Mutations in a minibinder against a bacterial winged helix-turn-helix transcriptional regulator

Target, a winged helix-turn-helix transcriptional regulator: MLKAMGDPVRLNILYHLRQREYTVTELVNDIGCSQANVSKHLAILRATGLVESRTEKQNRFYHVTDPVVNSVCDTVCSSIERRFKSTSE

Starting binder: SNEEYELVKKLFEKLAKLFKFALMVIVFDFLISQGYKGANKIMSEALKIFAERVKDPFDKRMAEVYIRRREKYGPNNVDLGDVVEEARKELQ

Folding the sequences together gives this model.
């Protein structure tokens, strides 16, 4: 998984959102960052048009606006996984 | 490695066609932070091409602001959130 991507919380958020839509609480649980940090990055992602939200029964769900983001995330993740395998020093 | 450099080039080509400024920044900032060869140089070129070709006014302004801040503060010292806010203010 991409949980080992370290500091780039925004890329990790996009990686999760490629699978399905998420609430903030779900992202916090899966990524392990504070709710304030996740919320801050989601606001930036929304402002830039990469992510949008919808409200259903008092829950806010976030999703990626363009499925091509998934292809980019897959490419980056594959490279990182290969690098970790190659550099197990 | 040369394999990682070729990946950086391939991502540049894909991201340049998308005209999504924020995605380009998020991906390349990550690659630069991970030491991918050529990522910083290719990002500098990508920003210029993007700013010249993008039609969306907000994306164009963000690219211009980002280029300006990279020149002023250095390539690894520009926060996307600050760029978003500055671009928003400039466009009203």
């Amino acid at each position: 998984m991409l949980k080992a991507m370290g500091d780039p919380v925004r890329l990790n958020i996009l990686y999760h959102l490629r699978q399905r839509e998420y609430t903030v609480t779900e992202l916090v649980n899966d990524i392990g960052c504070s709710q304030a940090n996740v919320s801050k990055h989601l606001a930036i992602l929304r402002a830039t048009g990469l992510v949008e939200s919808r409200t259903e029964k008092q829950n806010r769900f976030y999703h990626v606006t363009d499925p091509v983001v998934n292809s980019v995330c897959d490419t980056v993740c594959s490279s990182i996984e290969r690098r970790f395998k190659s550099t197990s020093e | 490695s040369n394999e990682e450099y070729e990946l950086v080039k391939k991502l540049f080509e894909k991201l340049a066609k998308l005209f999504k400024f924020a995605l380009m920044v998020i991906v390349f900032d990550f690659l630069i932070s991970q030491g991918y060869k050529g990522a910083n140089k290719i990002m500098s070129e990508a920003l210029k091409i993007f700013a010249e070709r993008v039609k969306d006014p907000f994306d164009k302004r963000m690219a211009e602001v980002y280029i300006r801040r990279r020149e002023k503060y250095g390539p690894n010292n520009v926060d996307l959130g600050d760029v978003v806010e500055e671009a928003r203010k400039e466009l009203q």

All structures and binding outcomes here are computational predictions, not measurements.

1. E4Y and A22S, made together in the starting binder, are strongly disfavored by the calculation. In that design, binder E4 in helix 1 forms a salt bridge with target R83, and binder A22 in helix 2 rests against target T48 and L50. Tyrosine removes the charge, while serine brings a hydroxyl into a largely nonpolar contact. The variant has no reliable pose, and either mutation could be responsible. The starting design remains the reference.

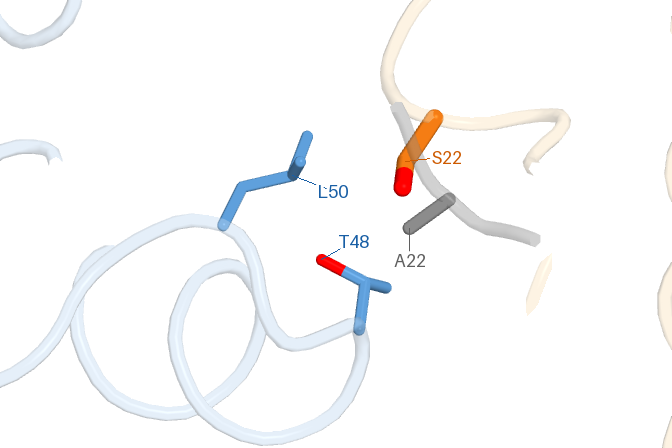
A22S beside target T48 and L50, with the old side chain in gray, the new one in orange and target residues in blue. Here and below, any dashes link polar atoms that lie close in one sampled model; the text counts only contacts that most of the models share.

2. E4L with L18Q gives higher predicted affinity. Leucine at binder position 4 trades the salt bridge for packing against target I80, R83 and F84, while Q18, also in helix 1, only grazes the target V68 that L18 covered. The pose shifts: binder V8, K20 and L31 gain contacts with target I80, V68 and F84, respectively, and binder L11, K14 and F30 lose those with target T75, V72 and M5. Better coverage of the nonpolar patch at target I80 and F84 is a plausible cause, although the two mutations are not separated. Both are carried forward in the new reference.

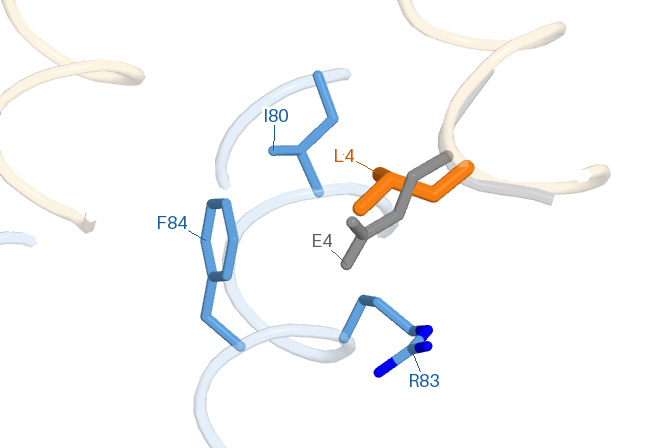
E4L with target I80, R83 and F84.

3. F19E raises the predicted affinity. Binder position 19 lies in the loop between helices 1 and 2, and neither phenylalanine nor glutamate makes a lasting contact with the target, so the contacts do not explain the gain. The reference now carries E4L, L18Q and F19E.

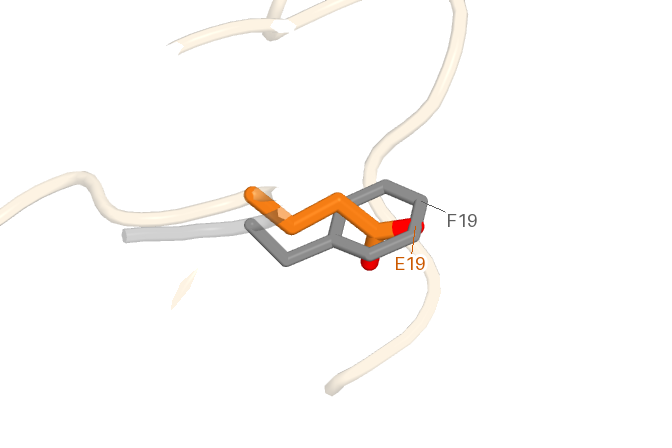
F19E, with no target residue near enough to be drawn.

4. With L11M and L23K, predicted affinity is much lower. Binder L11 in helix 1 normally meets target T75, and binder L23 in helix 2 sits against target L50, V68 and V69. No dependable pose is found for the variant. Burying a lysine charge among those nonpolar side chains is probably costly, but a contribution from the methionine cannot be excluded. Neither mutation is kept.

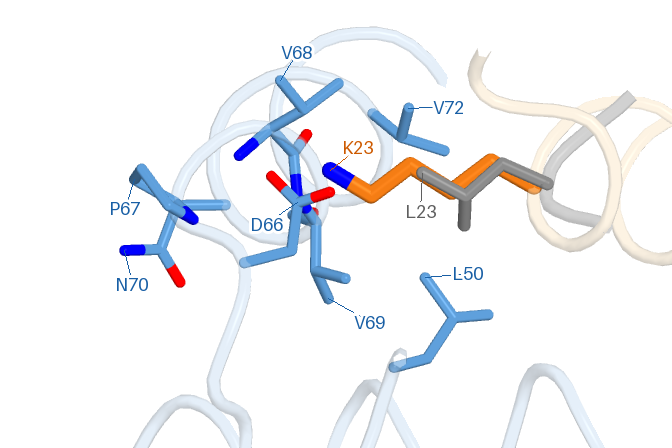
L23K, with the variant laid onto the earlier pose, near target residues including L50, V68, V69 and V72.

5. The calculation strongly disfavors L15G combined with A22R. In the reference, binder L15 in helix 1 covers target V72, and binder A22 fits against target T48 and L50; the variant cannot be placed with confidence. Glycine removes a hydrophobic side chain and tends to destabilize helices, while arginine puts a long, charged group where a methyl sat. Either could disrupt the interface, and the reference stands.

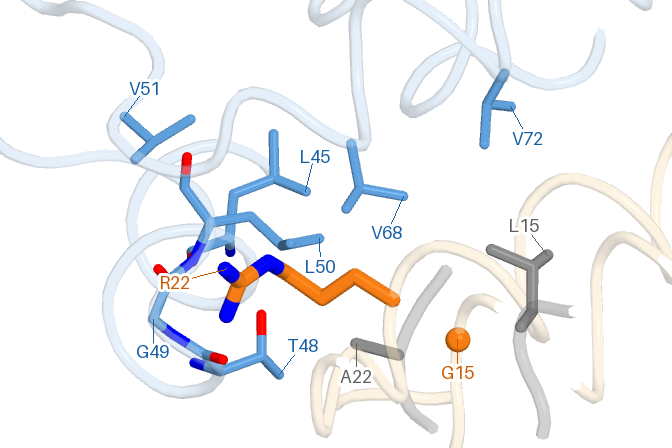
A22R and L15G, with the variant laid onto the earlier pose, near target residues including T48, L50, V68 and V72.

6. P57K leaves predicted affinity essentially unchanged. Neither residue at this position in binder helix 4 engages the target consistently. Elsewhere, binder L80 loses its contact with target R10, at no evident cost. The mutation is not adopted.

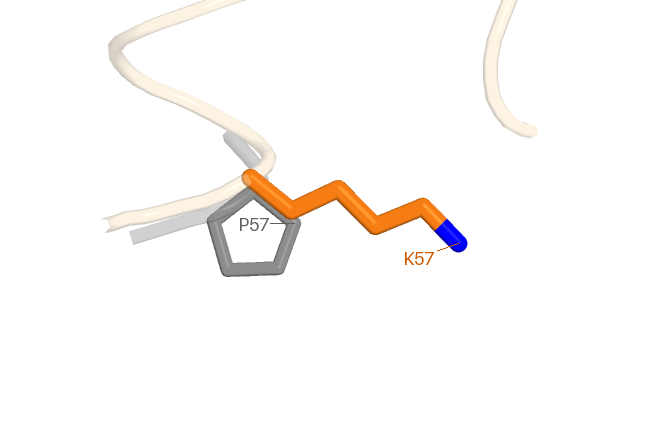
P57K, which has no target residue close enough to show.

7. L4F is disfavored by the calculation. Binder L4 lies against target R83 and F84, whereas phenylalanine contacts target S79 and R83. Binder L11 picks up target V72, and binder L80 again leaves target R10. Since both side chains are nonpolar, shape seems to matter: the rigid ring may not settle beside target F84 as leucine does. The reference keeps L4.

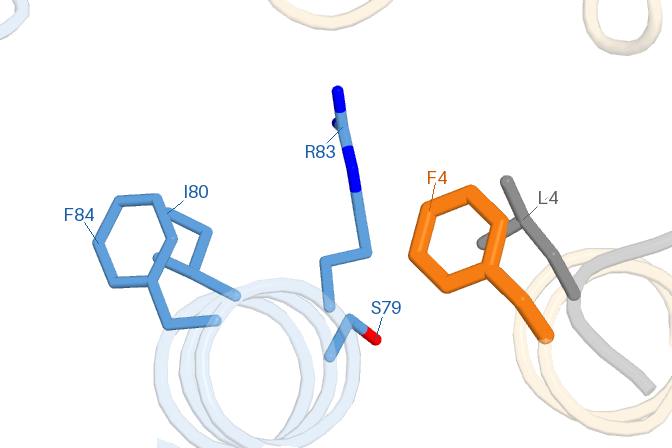
L4F among target S79, I80, R83 and F84.

8. K14E makes little difference to the prediction. Binder K14 in helix 1 only brushes target S71, and glutamate has no persistent partner; binder A22 also loses contact with target L50. Tolerance of a charge reversal suggests that position 14 contributes little in this pose. The reference is unchanged.

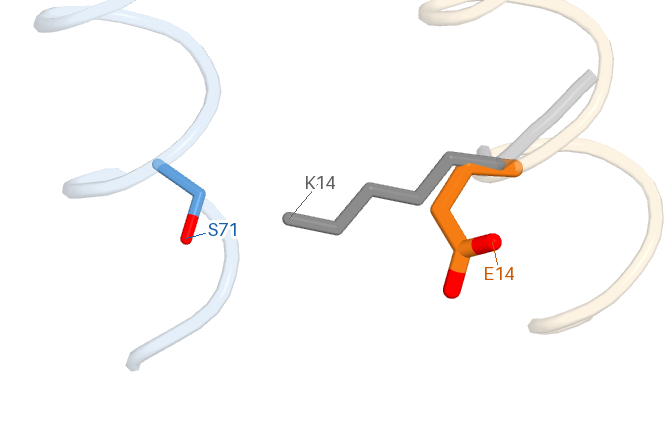
K14E next to target S71.

9. Predicted affinity falls when L4H is paired with K20F. Histidine at binder position 4 hydrogen-bonds to target R82 and lies against R82 and R83, but gives up target F84. In the binder loop, F20 retains the packing of K20 against target D66 and V68 but cannot form its salt bridge with D66. Binder L11 gains target V72, while binder L23 and L80 lose target V68 and R10, respectively. The lost F84 contact and the lost salt bridge are both plausible causes, and neither mutation is carried forward.

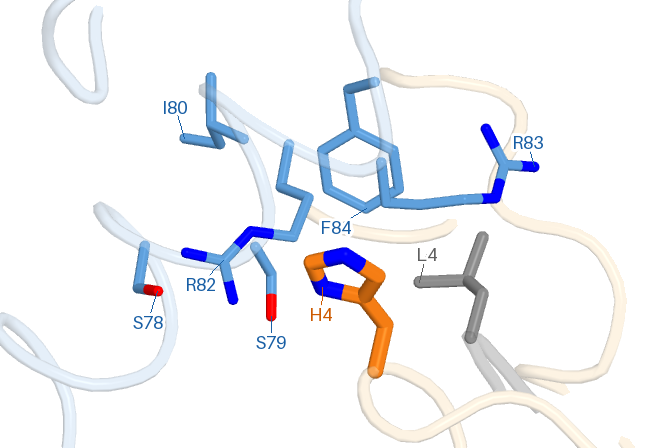
L4H with nearby target residues including R82, R83 and F84.

10. Y36F lowers the predicted affinity. Binder Y36, in the loop after helix 2, leans on target F84, whereas phenylalanine makes no stable contact with the target. The residues differ only by a hydroxyl, which may help hold the ring in place, although no hydrogen bond from it to the target is seen in the reference. Tyrosine stays.

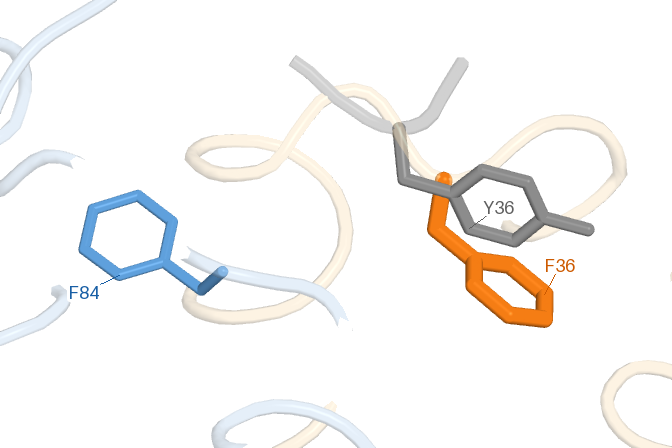
Y36F beside target F84.

11. For L4Q, predicted affinity is lower. Glutamine at binder position 4 loses the packing against target R83 and F84 and finds no lasting replacement. Binder L11 and V27 gain target V72, while binder A22 and L80 lose target L50 and R10, respectively. A polar amide is presumably a poor match for this patch, and, as with phenylalanine and histidine, the decline accompanies loss of the F84 contact. Leucine is retained.

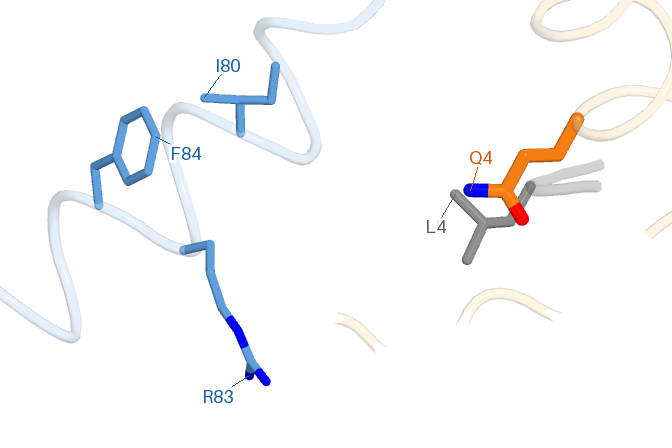
L4Q with target I80, R83 and F84.

12. F30I is heavily disfavored by the calculation. Binder F30 in helix 2 spans target P8, L11 and V76; isoleucine keeps the first two but no longer reaches V76. The shorter, β-branched side chain probably leaves this hydrophobic pocket underfilled. Binder L80 also loses target R10, but that happened without penalty in trial 6. F30 remains in the reference.

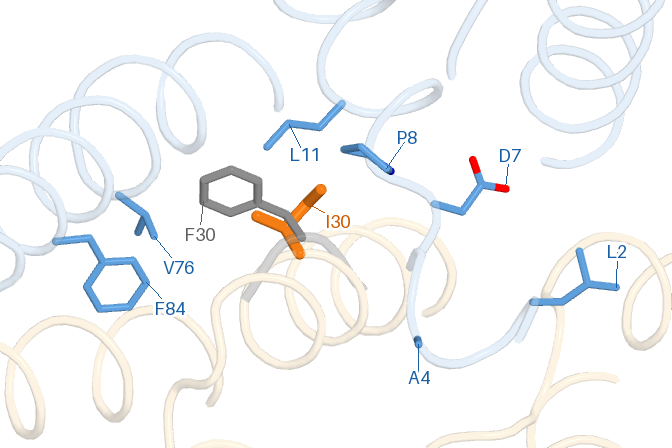
F30I among target residues including P8, L11 and V76.

13. Predicted affinity is about the same with E3Q. Binder E3, at the start of helix 1, forms a salt bridge with target R83, which glutamine only skims. The ion pair appears to add little, perhaps because water competes for it near the end of the helix. The mutation is not taken up.

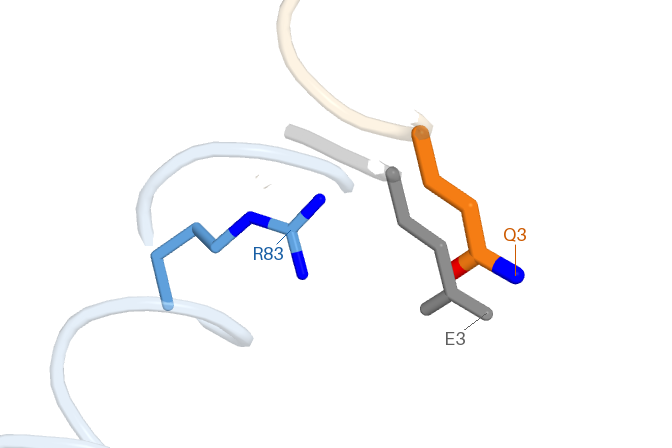
E3Q beside target R83.

14. R88K is neutral in the calculation. Both side chains at this position in binder helix 5 make only glancing contact with target A47. The exchange preserves the positive charge at a seemingly peripheral site, and the reference does not change.

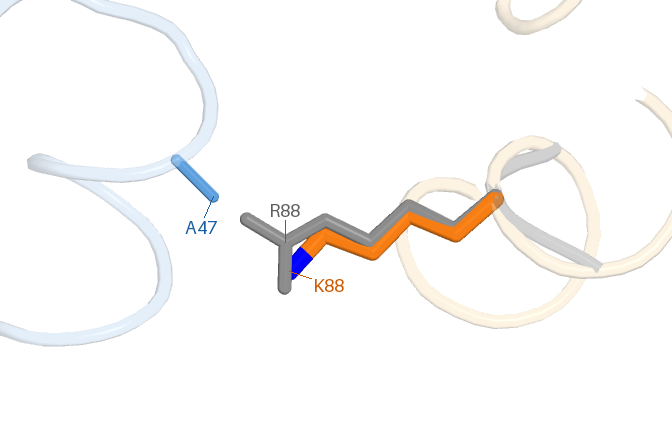
R88K near target A47.

15. Together, L23A and L80Y sharply reduce predicted affinity. Alanine at binder position 23 still touches target L50 but loses target V68 and V69. In binder helix 5, L80 had rested against target R10 and I44, whereas tyrosine makes no sustained contact. The binder adopts a different pose. Two hydrophobic contacts are eroded at once, so the loss cannot be assigned to one mutation, and both are discarded.

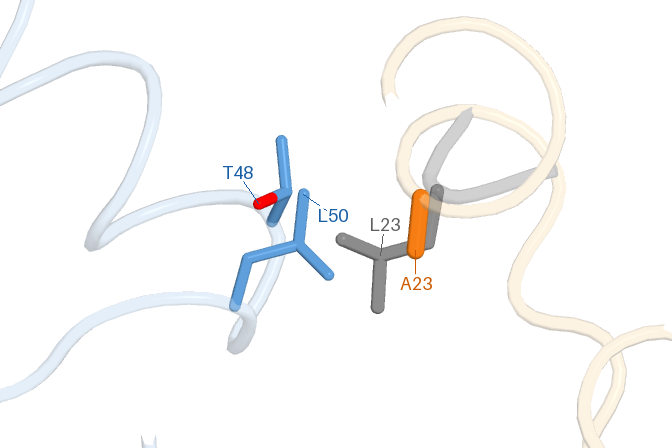
L23A with target T48 and L50, the old binder laid onto the new pose.

16. The pair L11I and S33Q is disfavored by the calculation. Isoleucine at binder position 11 keeps the contact with target T75. In binder helix 2, Q33 lies against target D7, where serine only grazed target D7 and P8, and binder L80 loses target R10. These changes do not clearly explain the decline, though isoleucine is generally less suited to a helix than leucine. Neither mutation enters the reference.

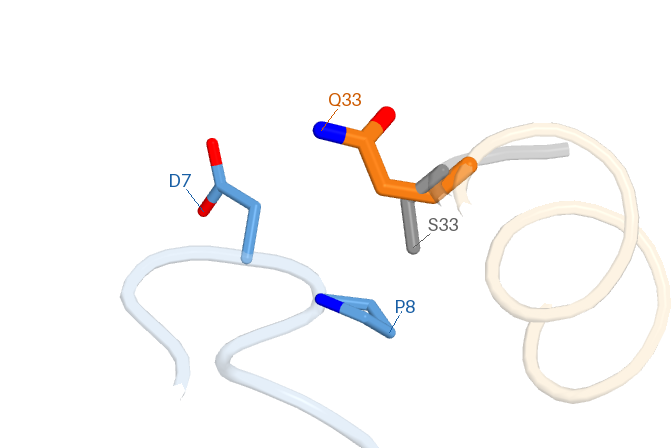
S33Q near target D7 and P8.

17. L31I has no appreciable effect on predicted affinity. Both residues at this position in binder helix 2 contact target F84, suggesting that either aliphatic shape serves. Binder F30 gains target E81, and binder L80 loses target R10. The mutation is not carried forward.

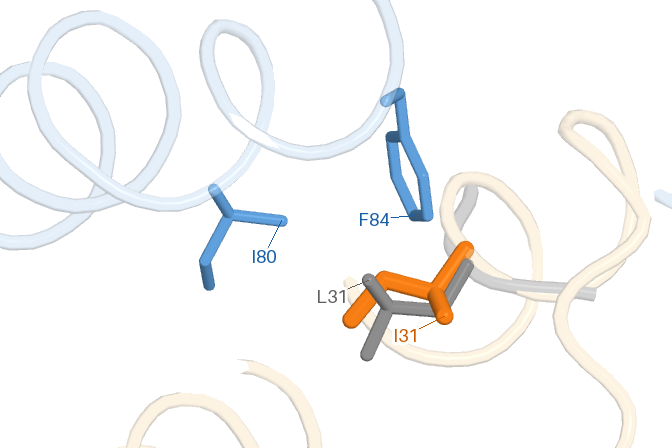
L31I with target I80 and F84.

The best design is the reference from trial 3, carrying E4L, L18Q and F19E. Its interface is modelled with confidence, and its predicted affinity is far higher than that of the starting binder.

Final binder: SNELYELVKKLFEKLAKQEKFALMVIVFDFLISQGYKGANKIMSEALKIFAERVKDPFDKRMAEVYIRRREKYGPNNVDLGDVVEEARKELQ

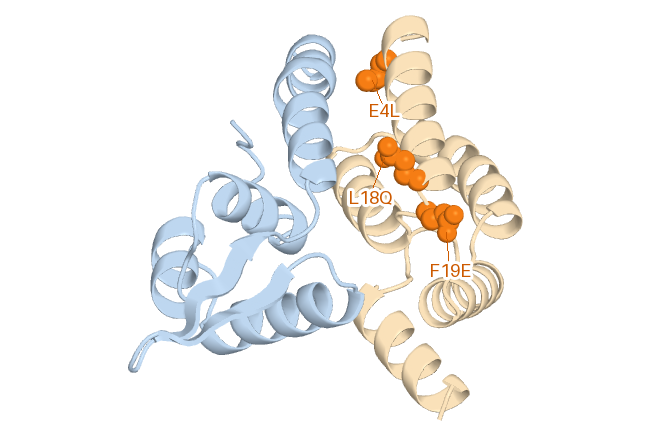
The final complex, with the target in pale blue, the binder in pale orange and side chains that differ from the start as orange spheres.

Against this target, the predictions favor close-fitting hydrophobic side chains on binder helices 1 and 2. Single mutations give the clearest evidence: phenylalanine at binder position 30 to span target P8, L11 and V76, leucine at position 4 against target R83 and F84, and tyrosine at position 36 beside target F84. Leucine or isoleucine suits position 31, and glutamate is preferred to phenylalanine at position 19 for reasons the contacts do not reveal.

Paired mutations suggest, less firmly, keeping a small nonpolar residue at binder position 22 against target T48 and L50, and leucine at position 23 against target L50, V68 and V69. They likewise support binder L11 at target T75, binder L15 at target V72, binder L80 at target R10 and I44, and binder K20 opposite target D66. Binder positions 3, 14, 57 and 88 tolerate the substitutions tried. The predictions argue against shortening F30, placing an aromatic or polar residue at position 4 and removing the Y36 hydroxyl, and probably also against charged residues at positions 22 and 23 or stripping back the side chains at 15 and 23.